# Mutating a nanobody against an Acinetobacter DUF6527 protein

The starting design is a nanobody that rests all three CDR loops, and some framework, against a DUF6527 family protein from Acinetobacter.

Target sequence: MKVQDFDGWYEHKCPGCNELHFIAVDEPFENGQQWTFNRDVNKPTFSPSINIVGKCHYFIKDGFIQYCSDSKHELAGQTIELPDMG

Starting design: QVQLQESGGGLVQAGSSLRLACAATGSTSSIIIEGWYRQAPGKQRGMVAIISNRGVTEYADSVKGRFTISRDNAKNTVYLQMNSLKPEDTATYYCHAATITPTRRPQIQIDYWGQGTQVTVSS

Predicted structure:
């Protein structure tokens, strides 16, 4: 699986940061909206994007991580397949 | 802002125990996930143990049954009890905390890291 549940957070490996990131799909935004997740742990899609301040900005779609160009690592602007959690 | 300070590292013999501590100061009420990571020479930093703000834990397979993560909320301190230490556990151990910034699009997370504490296990 490419994402797995940790206490309501979906964790995934980030090849650009070489660490785990956590996505809180049930946490509402200030405007009452929240992330959506297609519930497919093998080809995950999350919407909207994830921004780890000063480090990493990306989308996850169909099991691929799509890095925005403002990410602070060498994979910025690239799209790669998410690695398996293990 | 959150500051993290590790302590408890050292040089020990294989089979010994150590307890690492990570004291958090600053805006600690926003912390949702805390944990310990380690980096051995020539290797990438890897997760050792993590704990959520509700007490749910996860461990790397290599430390299951030997290491225990716990939190003392009154002291804002996370501990890693390391038993049955092996030479393979030799690494710099880093404390980590993740916070959620008040809600915006996209999700805003901030990661905080300690400076690291050395654990060396001799055979």
């Amino acid at each position: 699986m490419k994402v797995q549940d940790f206490d309501g957070w979906y964790e995934h490996k980030c090849p650009g940061c070489n660490e785990l990131h956590f996505i809180a799909v049930d946490e509402p935004f200030e405007n009452g909206q929240q992330w959506t997740f297609n519930r497919d742990v093998n080809k995950p899609t999350f919407s909207p994007s994830i921004n780890i301040v000063g480090k990493c900005h990306y989308f996850i779609k169909d099991g691929f991580i799509q890095y925005c160009s403002d990410s602070k690592h060498e994979l910025a602007g690239q799209t790669i397949e998410l690695p398996d959690m293990g | 802002q959150v500051q993290l300070q590790e302590s408890g590292g050292g040089l020990v013999q294989a089979g010994s125990s150590l307890r690492l501590a990570c004291a958090a100061t600053g805006s600690t009420s926003s912390i949702i996930i805390e944990g310990w990571y380690r980096q051995a020479p020539g290797k990438q930093r890897g997760m050792v143990a993590i704990i959520s703000n509700r007490g749910v834990t996860e461990y790397a397979d290599s430390v299951k049954g030997r290491f225990t993560i716990s939190r003392d909320n009154a002291k804002n301190t996370v501990y890693l009890q390391m038993n049955s230490l092996k030479p393979e556990d030799t690494a710099t151990y880093y404390c980590h905390a993740a916070t959620i910034t008040p809600t915006r699009r996209p999700q805003i997370q901030i990661d905080y890291w300690g400076q690291g504490t050395q654990v060396t296990v001799s055979s």

Numbering is sequential along each chain and follows no antibody scheme. All structures and binding effects here are computed, not measured.

Binder Ile32, Ile33, Ile50 and Ile100 cover an aromatic patch formed by target Phe6, Trp9 and Phe22. Beside it, binder Ser52 and Arg54 hold target Asp7, while binder Gln109 hydrogen-bonds to the backbone of target Phe22. Each trial mutates the running best, initially this design.

## Trial 1: Ser52Tyr

Ser52 in CDR2 touches target Phe6 and hydrogen-bonds to Asp7. The model suggests that tyrosine lowers affinity. No reliable pose emerges, but the ring is probably too large for this site.

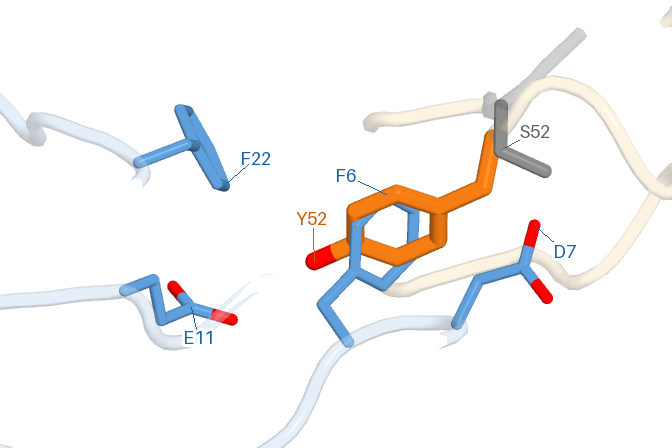
Ser52Tyr overlaid on the earlier pose near target Phe6 and Asp7, with the old side chain gray, the new orange and target residues blue. Each close-up shows one of several predicted models, with close polar atoms joined by dashes; the text goes by what most predictions agree on, which may be fewer bonds.

## Trial 2: Thr57Val, Arg104Tyr, Arg105Leu

Thr57 in CDR2 grazes target Phe6, and both CDR3 arginines graze target Phe29. The variant is predicted to bind about as well as the running best. Leu105 settles against target Phe29, Val57 stays marginal and Tyr104 finds no lasting partner. The starting design is kept.

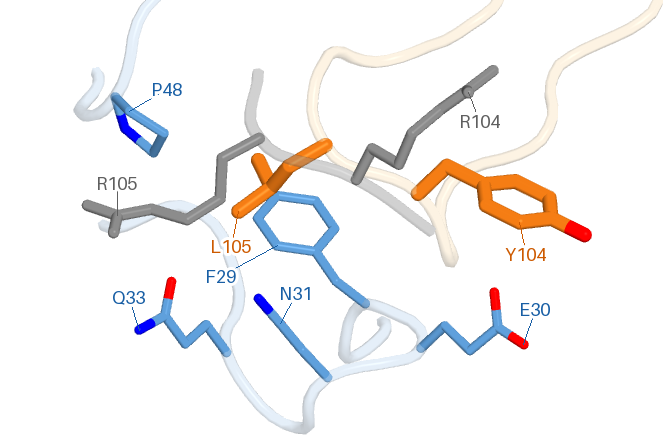
Arg104Tyr and Arg105Leu near target Phe29 and Gln33.

## Trial 3: Ile32Phe, Ile100Tyr, Gln107Arg

Ile32 in CDR1 and Ile100 in CDR3 touch target Trp9, while Gln107 touches target Trp35. With these mutations, the modelled complex is tighter, and all three are carried forward.

The pose shifts. Phe32 spans target Trp9 and Phe29, Tyr100 lies along target Phe29 to Asn31 with a hydrogen bond to Glu30, and Arg107 meets target Gln33, Trp35 and Pro48. Binder Arg54 gains a salt bridge to target Glu27. Broader coverage of the target's loops probably helps, though no single mutation can be credited.

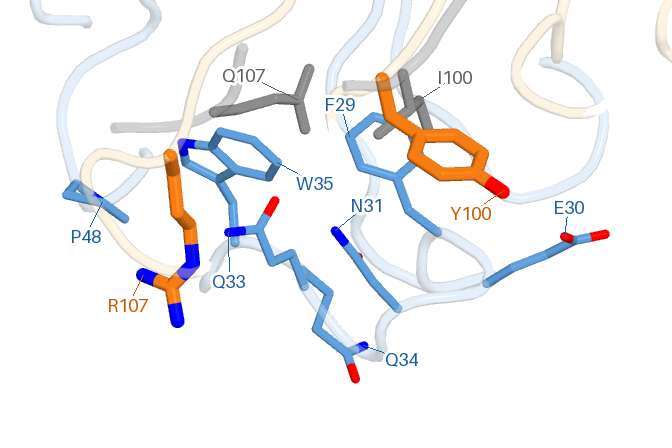
Gln107Arg and Ile100Tyr near target Phe29, Glu30 and Trp35.

## Trial 4: Arg54Met, Val56Ala, Arg104Gly, Arg107Ser

Arg54 bridges target Asp7 and Glu27, and Val56 touches target Phe6 and Asp7. Arg104 skims target Gln33, beside the surface Arg107 covers. The combination appears highly detrimental to predicted binding. The variant has no dependable pose, plausibly because it sheds both charge pairing and packing.

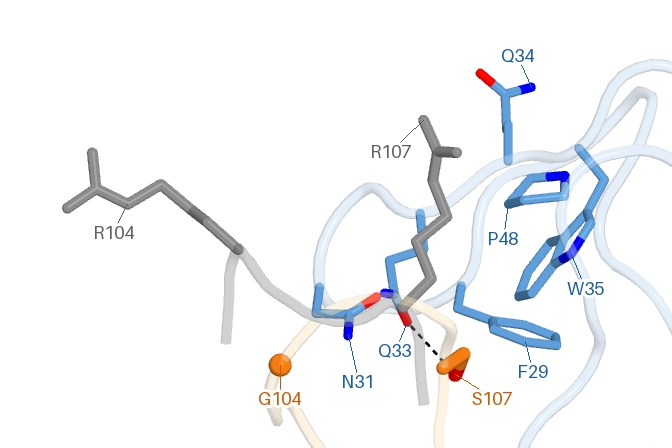
Arg107Ser and Arg104Gly near target Gln33, Trp35 and Pro48.

## Trial 5: Ile50Asp, Asn53Val, Glu58Ala, Arg107Lys

Ile50 touches target Phe6 and Phe22, Asn53 grazes target Trp9, Glu58 touches target Phe6, and Arg107 lies against target Trp35. The model suggests that these mutations leave affinity far lower. The pose is uncertain; burying aspartate against aromatic rings is one possible cause.

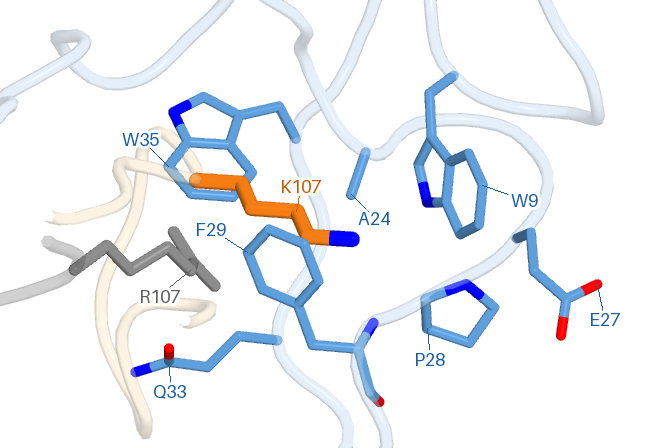
Arg107Lys overlaid on the earlier pose near target Gln33 and Trp35.

## Trial 6: Arg54Gly

Arg54 in CDR2 pairs with target Asp7 and Glu27. In the model, the glycine variant looks like a far worse binder than the running best. No clear pose results, but this lone mutation suggests that the salt bridges anchor the loop.

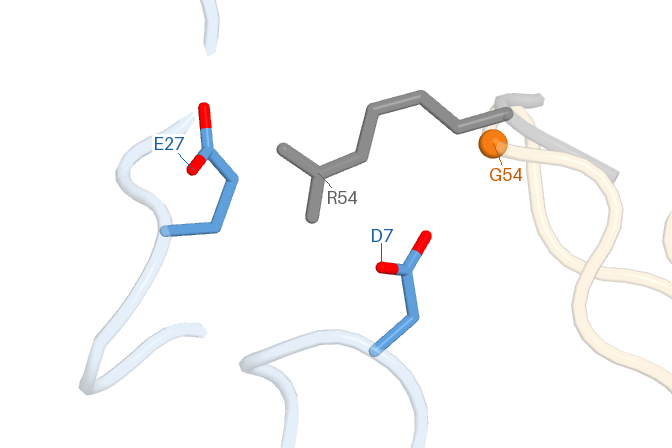
Arg54Gly overlaid on the earlier pose near target Asp7 and Glu27.

## Trial 7: Ala98Val

Ala98 in CDR3 makes no lasting target contact. When valine is introduced, the predicted complex is tighter, and this becomes the running best. Val98 reaches target Phe22, probably filling a gap beside the ring. That apparently outweighs the contacts binder Tyr100 and Thr101 lose with target Asn31.

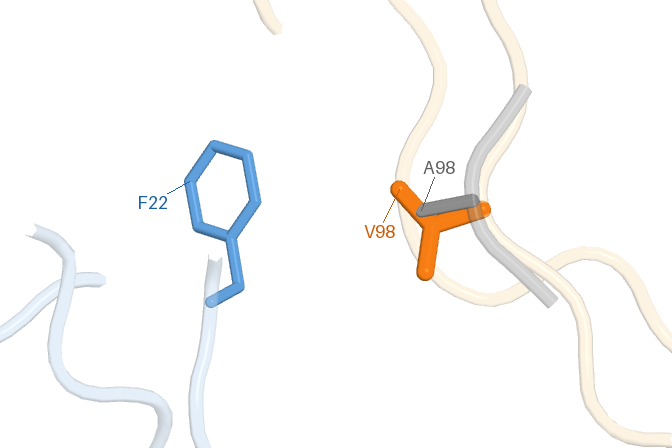
Ala98Val beside target Phe22.

## Trial 8: Ile50Phe, Ile51Asp, Arg54Phe

Ile50 lies against target Phe6 and Phe22, Ile51 brushes target Phe6, and Arg54 holds its two salt bridges. These mutations are predicted to be very damaging to binding. Without a trustworthy pose, crowding, a disturbed CDR2 and lost charge pairing all remain possible reasons.

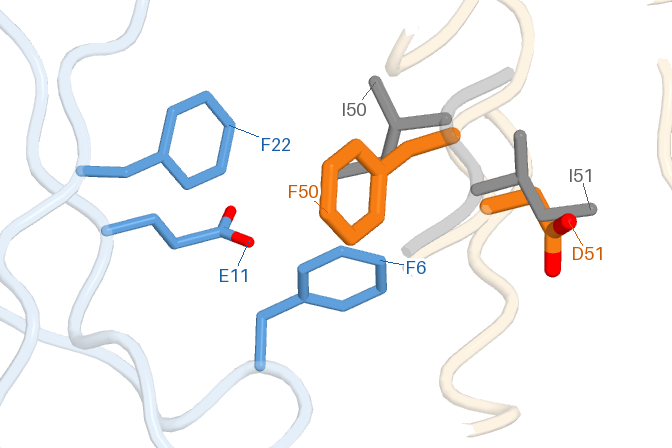
Ile50Phe and Ile51Asp overlaid on the earlier pose near target Phe6 and Phe22.

## Trial 9: Ile51Leu, Thr57Asn, Arg105Tyr

Ile51 and Thr57 only brush target Phe6, and Arg105 has no regular partner. The model suggests much lower affinity for this variant. It cannot be placed reliably, and the sparse original contacts do not explain the loss.

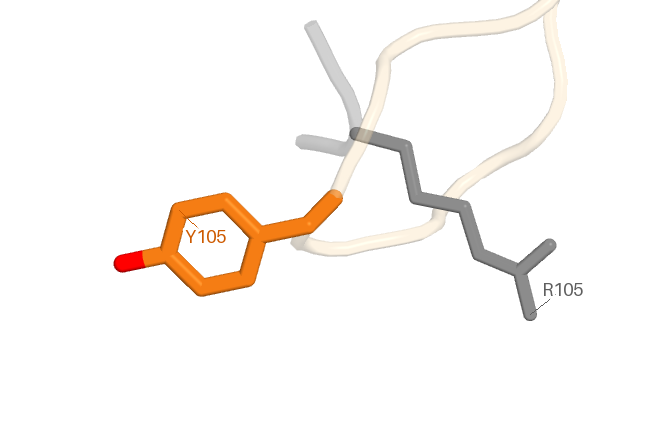
Arg105Tyr overlaid on the earlier pose, with no target residue close enough to draw.

## Trial 10: Glu58His, Tyr100Asp, Arg107Ile

Glu58 touches target Phe6 near the like-charged Glu11. Tyr100 contacts target Phe29 and Trp35, and Arg107 target Gln33, Trp35 and Pro48. The variant is predicted to bind worse than the running best. His58 hydrogen-bonds to target Glu11 and Ile107 keeps the same partners, but Asp100 sits near target Glu30, where repulsion may contribute.

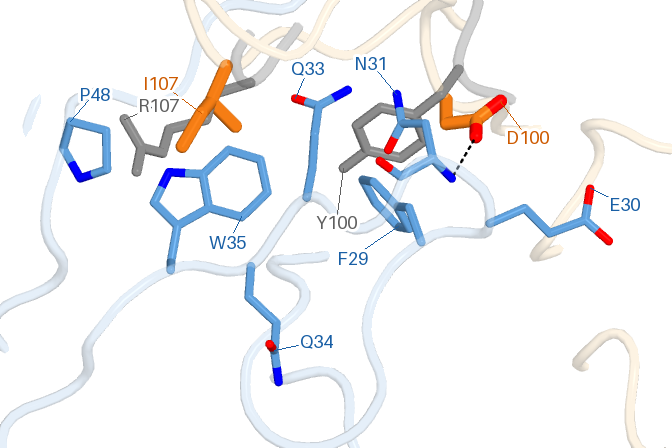
Arg107Ile and Tyr100Asp near target Phe29, Glu30 and Trp35.

## Trial 11: Arg54His

Arg54 links the carboxylates of target Asp7 and Glu27. With histidine, the computed complex is far weaker. His54 touches both and hydrogen-bonds to target Asp7, but forms neither salt bridge, and CDR1 loses aromatic contacts. The site seems to need a long, positively charged side chain, whereas histidine is shorter and mostly neutral.

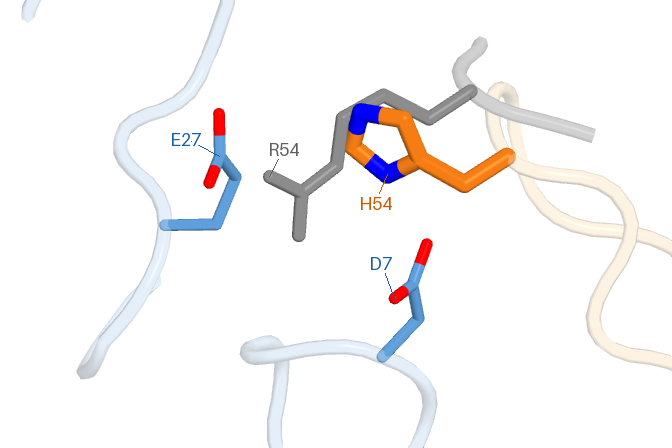
Arg54His near target Asp7 and Glu27.

## Trial 12: Glu58Asp

Glu58 in CDR2 rests on target Phe6, close to Glu11. Shortening it appears detrimental to predicted binding. Asp58 keeps both the ring contact and the like-charged neighbor, so the contacts offer no clear explanation.

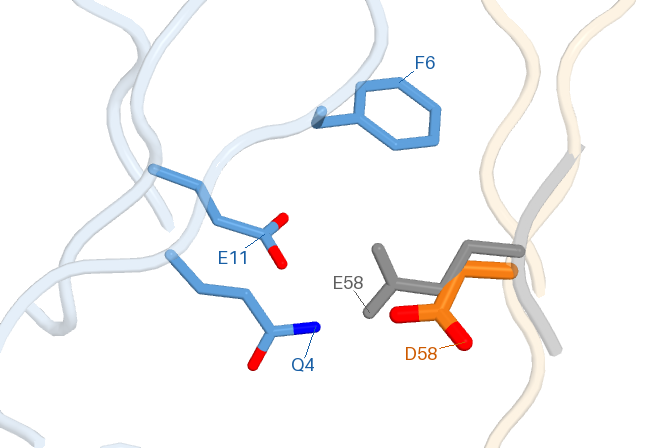
Glu58Asp near target Gln4, Phe6 and Glu11.

## Trial 13: Asn53Phe, Arg54Tyr, Val56Trp, Gln109Asp

Asn53 has no lasting contact, Arg54 and Val56 engage target Asp7, and Gln109 hydrogen-bonds to the target backbone at Phe22, Asn51 and Val53. The model suggests that these mutations sharply reduce affinity. The nanobody docks differently: Phe53 meets target Phe6, Tyr54 target Gln4 and Asp5, and Trp56 target Met85, while Asp109 disengages. Losing anchors in two loops probably undoes the original fit.

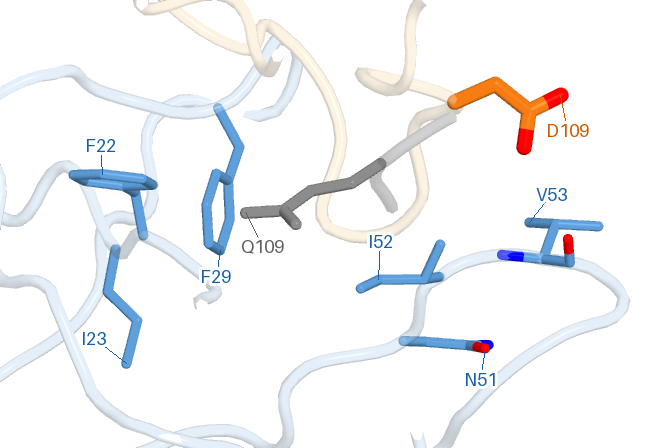
Gln109Asp with target Phe22, Asn51, Ile52 and Val53.

## Trial 14: Ile51Trp, Val56Asn, Thr57Met, Glu58Val

Val56 and Glu58 press against target Phe6, which Ile51 and Thr57 merely skim. The modelled variant looks like a far worse binder than the running best. Its pose is unresolved, perhaps because the CDR2 surface facing that ring is extensively reshaped.

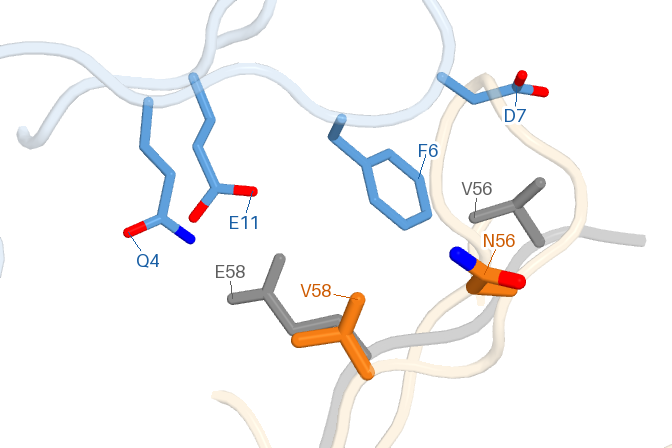
Val56Asn and Glu58Val overlaid on the earlier pose near target Phe6 and Asp7.

## Trial 15: Phe32Trp, Arg54Tyr, Asp111Ile

Phe32 touches target Trp9 and Phe29, Arg54 bridges the acidic pair, and Asp111 in CDR3 pairs with target Lys55 near Glu19. With these mutations, the predicted complex is much weaker. No reliable pose is found. Losing Arg54 could suffice, so little is learned about the other two positions.

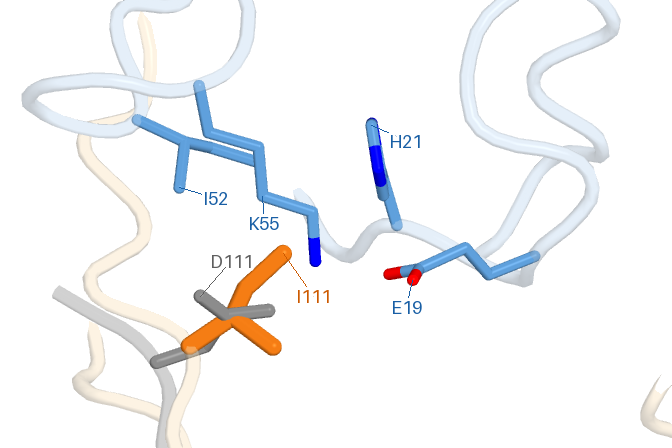
Asp111Ile overlaid on the earlier pose near target Glu19 and Lys55.

## Trial 16: Phe32Tyr, Val98Gln, Tyr100Arg

Phe32 contacts target Trp9 and Phe29, Val98 target Phe22, and Tyr100 target Phe29 and Trp35. The set appears harmful to computed binding. Tyr32 keeps only target Trp9, Gln98 scarcely reaches target Phe22, and Arg100 replaces binder Arg54 in pairing with target Glu27. The variant seems to give up aromatic packing merely to exchange one salt bridge for another.

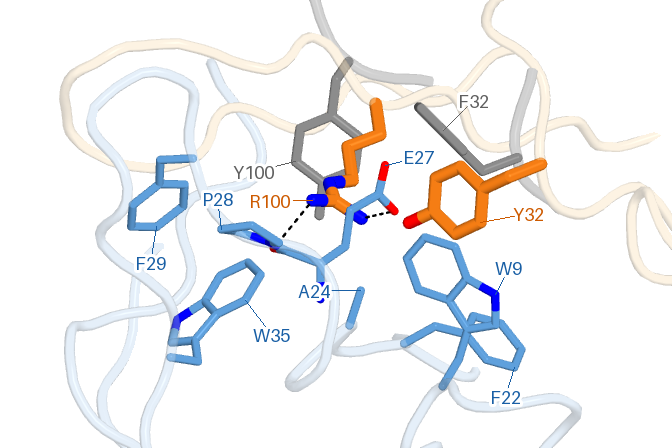
Tyr100Arg and Phe32Tyr near target Trp9, Glu27 and Phe29.

## Trial 17: Ile51Phe

Ile51 makes only glancing contact with target Phe6. The model suggests that phenylalanine leaves affinity far lower. There is no dependable pose, and contacts do not explain the drop. This position usually faces the nanobody core, so a change in shape may distort CDR2.

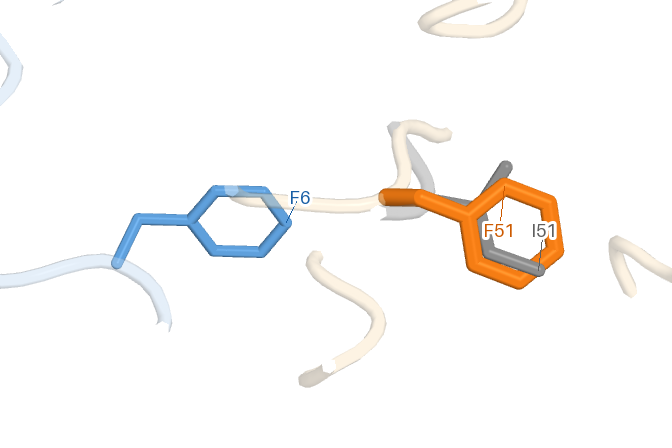
Ile51Phe overlaid on the earlier pose near target Phe6.

## Trial 18: Ile33Tyr

Ile33 in CDR1 touches target Phe6, Trp9 and Phe22. The tyrosine variant is expected to bind worse than the running best. Tyr33 hydrogen-bonds to the backbone of target Leu20 but keeps only Phe22 of the three rings. Binder Phe32 and Tyr100 lose target Phe29, and Arg54 loses its bridge to target Glu27, suggesting that the extra bulk displaces neighboring loops.

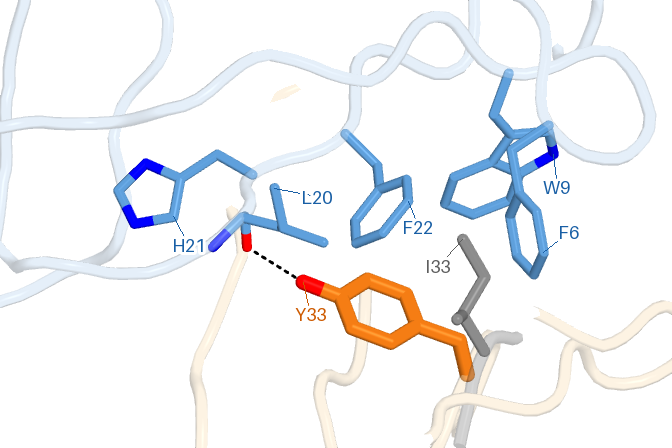
Ile33Tyr near target Phe6, Trp9, Leu20 and Phe22.

## Trial 19: Asn53Arg, Arg105Tyr, Pro106Ser, Asp111Asn

Asn53 and Arg105 lack lasting contacts, Pro106 grazes target Gln33, and Asp111 pairs with target Lys55 close to Glu19. When these mutations are introduced, the modelled complex is far tighter, and all four are kept.

Arg53 and Tyr105 remain unengaged, Ser106 grazes target Gln33, and Asn111 brushes target Ile52. Binder Phe32 gains contact with target Glu27. Relieving repulsion from target Glu19 may help despite the lost salt bridge, but the contacts explain little of so large a gain, and no mutation is isolated.

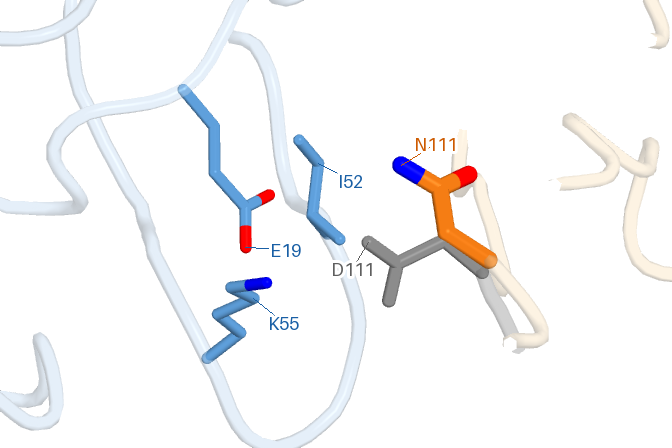
Asp111Asn near target Glu19, Ile52 and Lys55.

## The resulting design and what the target wants

The best design comes from trial 19 and is predicted to bind far better than the start, with a confidently modelled interface. It carries Ile32Phe, Asn53Arg, Ala98Val, Ile100Tyr, Arg105Tyr, Pro106Ser, Gln107Arg and Asp111Asn.

Final design: QVQLQESGGGLVQAGSSLRLACAATGSTSSIFIEGWYRQAPGKQRGMVAIISRRGVTEYADSVKGRFTISRDNAKNTVYLQMNSLKPEDTATYYCHAVTYTPTRYSRIQINYWGQGTQVTVSS

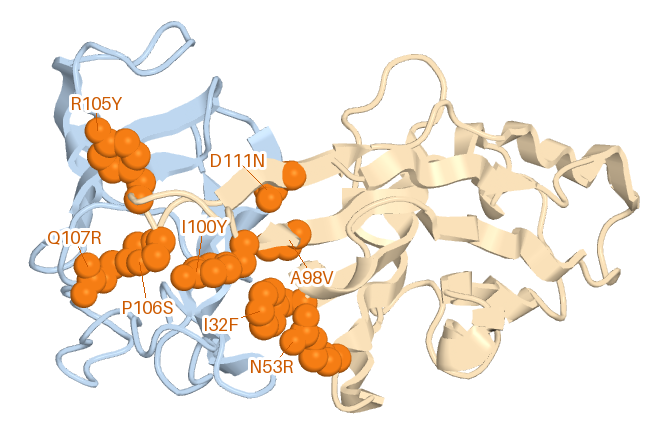
The final complex, target pale blue and binder pale orange, with side chains that differ from the start as orange spheres.

The predictions favor closely fitted hydrophobic side chains over target Phe6, Trp9 and Phe22, supplied by binder Ile33, Ile50 and Val98. They favor arginine at binder position 54, bridging target Asp7 and Glu27, with the small Ser52 alongside. Binder Phe32, Tyr100 and Arg107 are favored as a group over the target loop from Phe29 to Trp35, while binder Gln109 holds the target backbone. A neutral Asn111 is supported only together with its companion mutations.

The predictions argue against replacing binder Arg54, putting bulky rings at positions 33 or 52, shortening Glu58, or disturbing Ile51, which matters even though it hardly meets the target.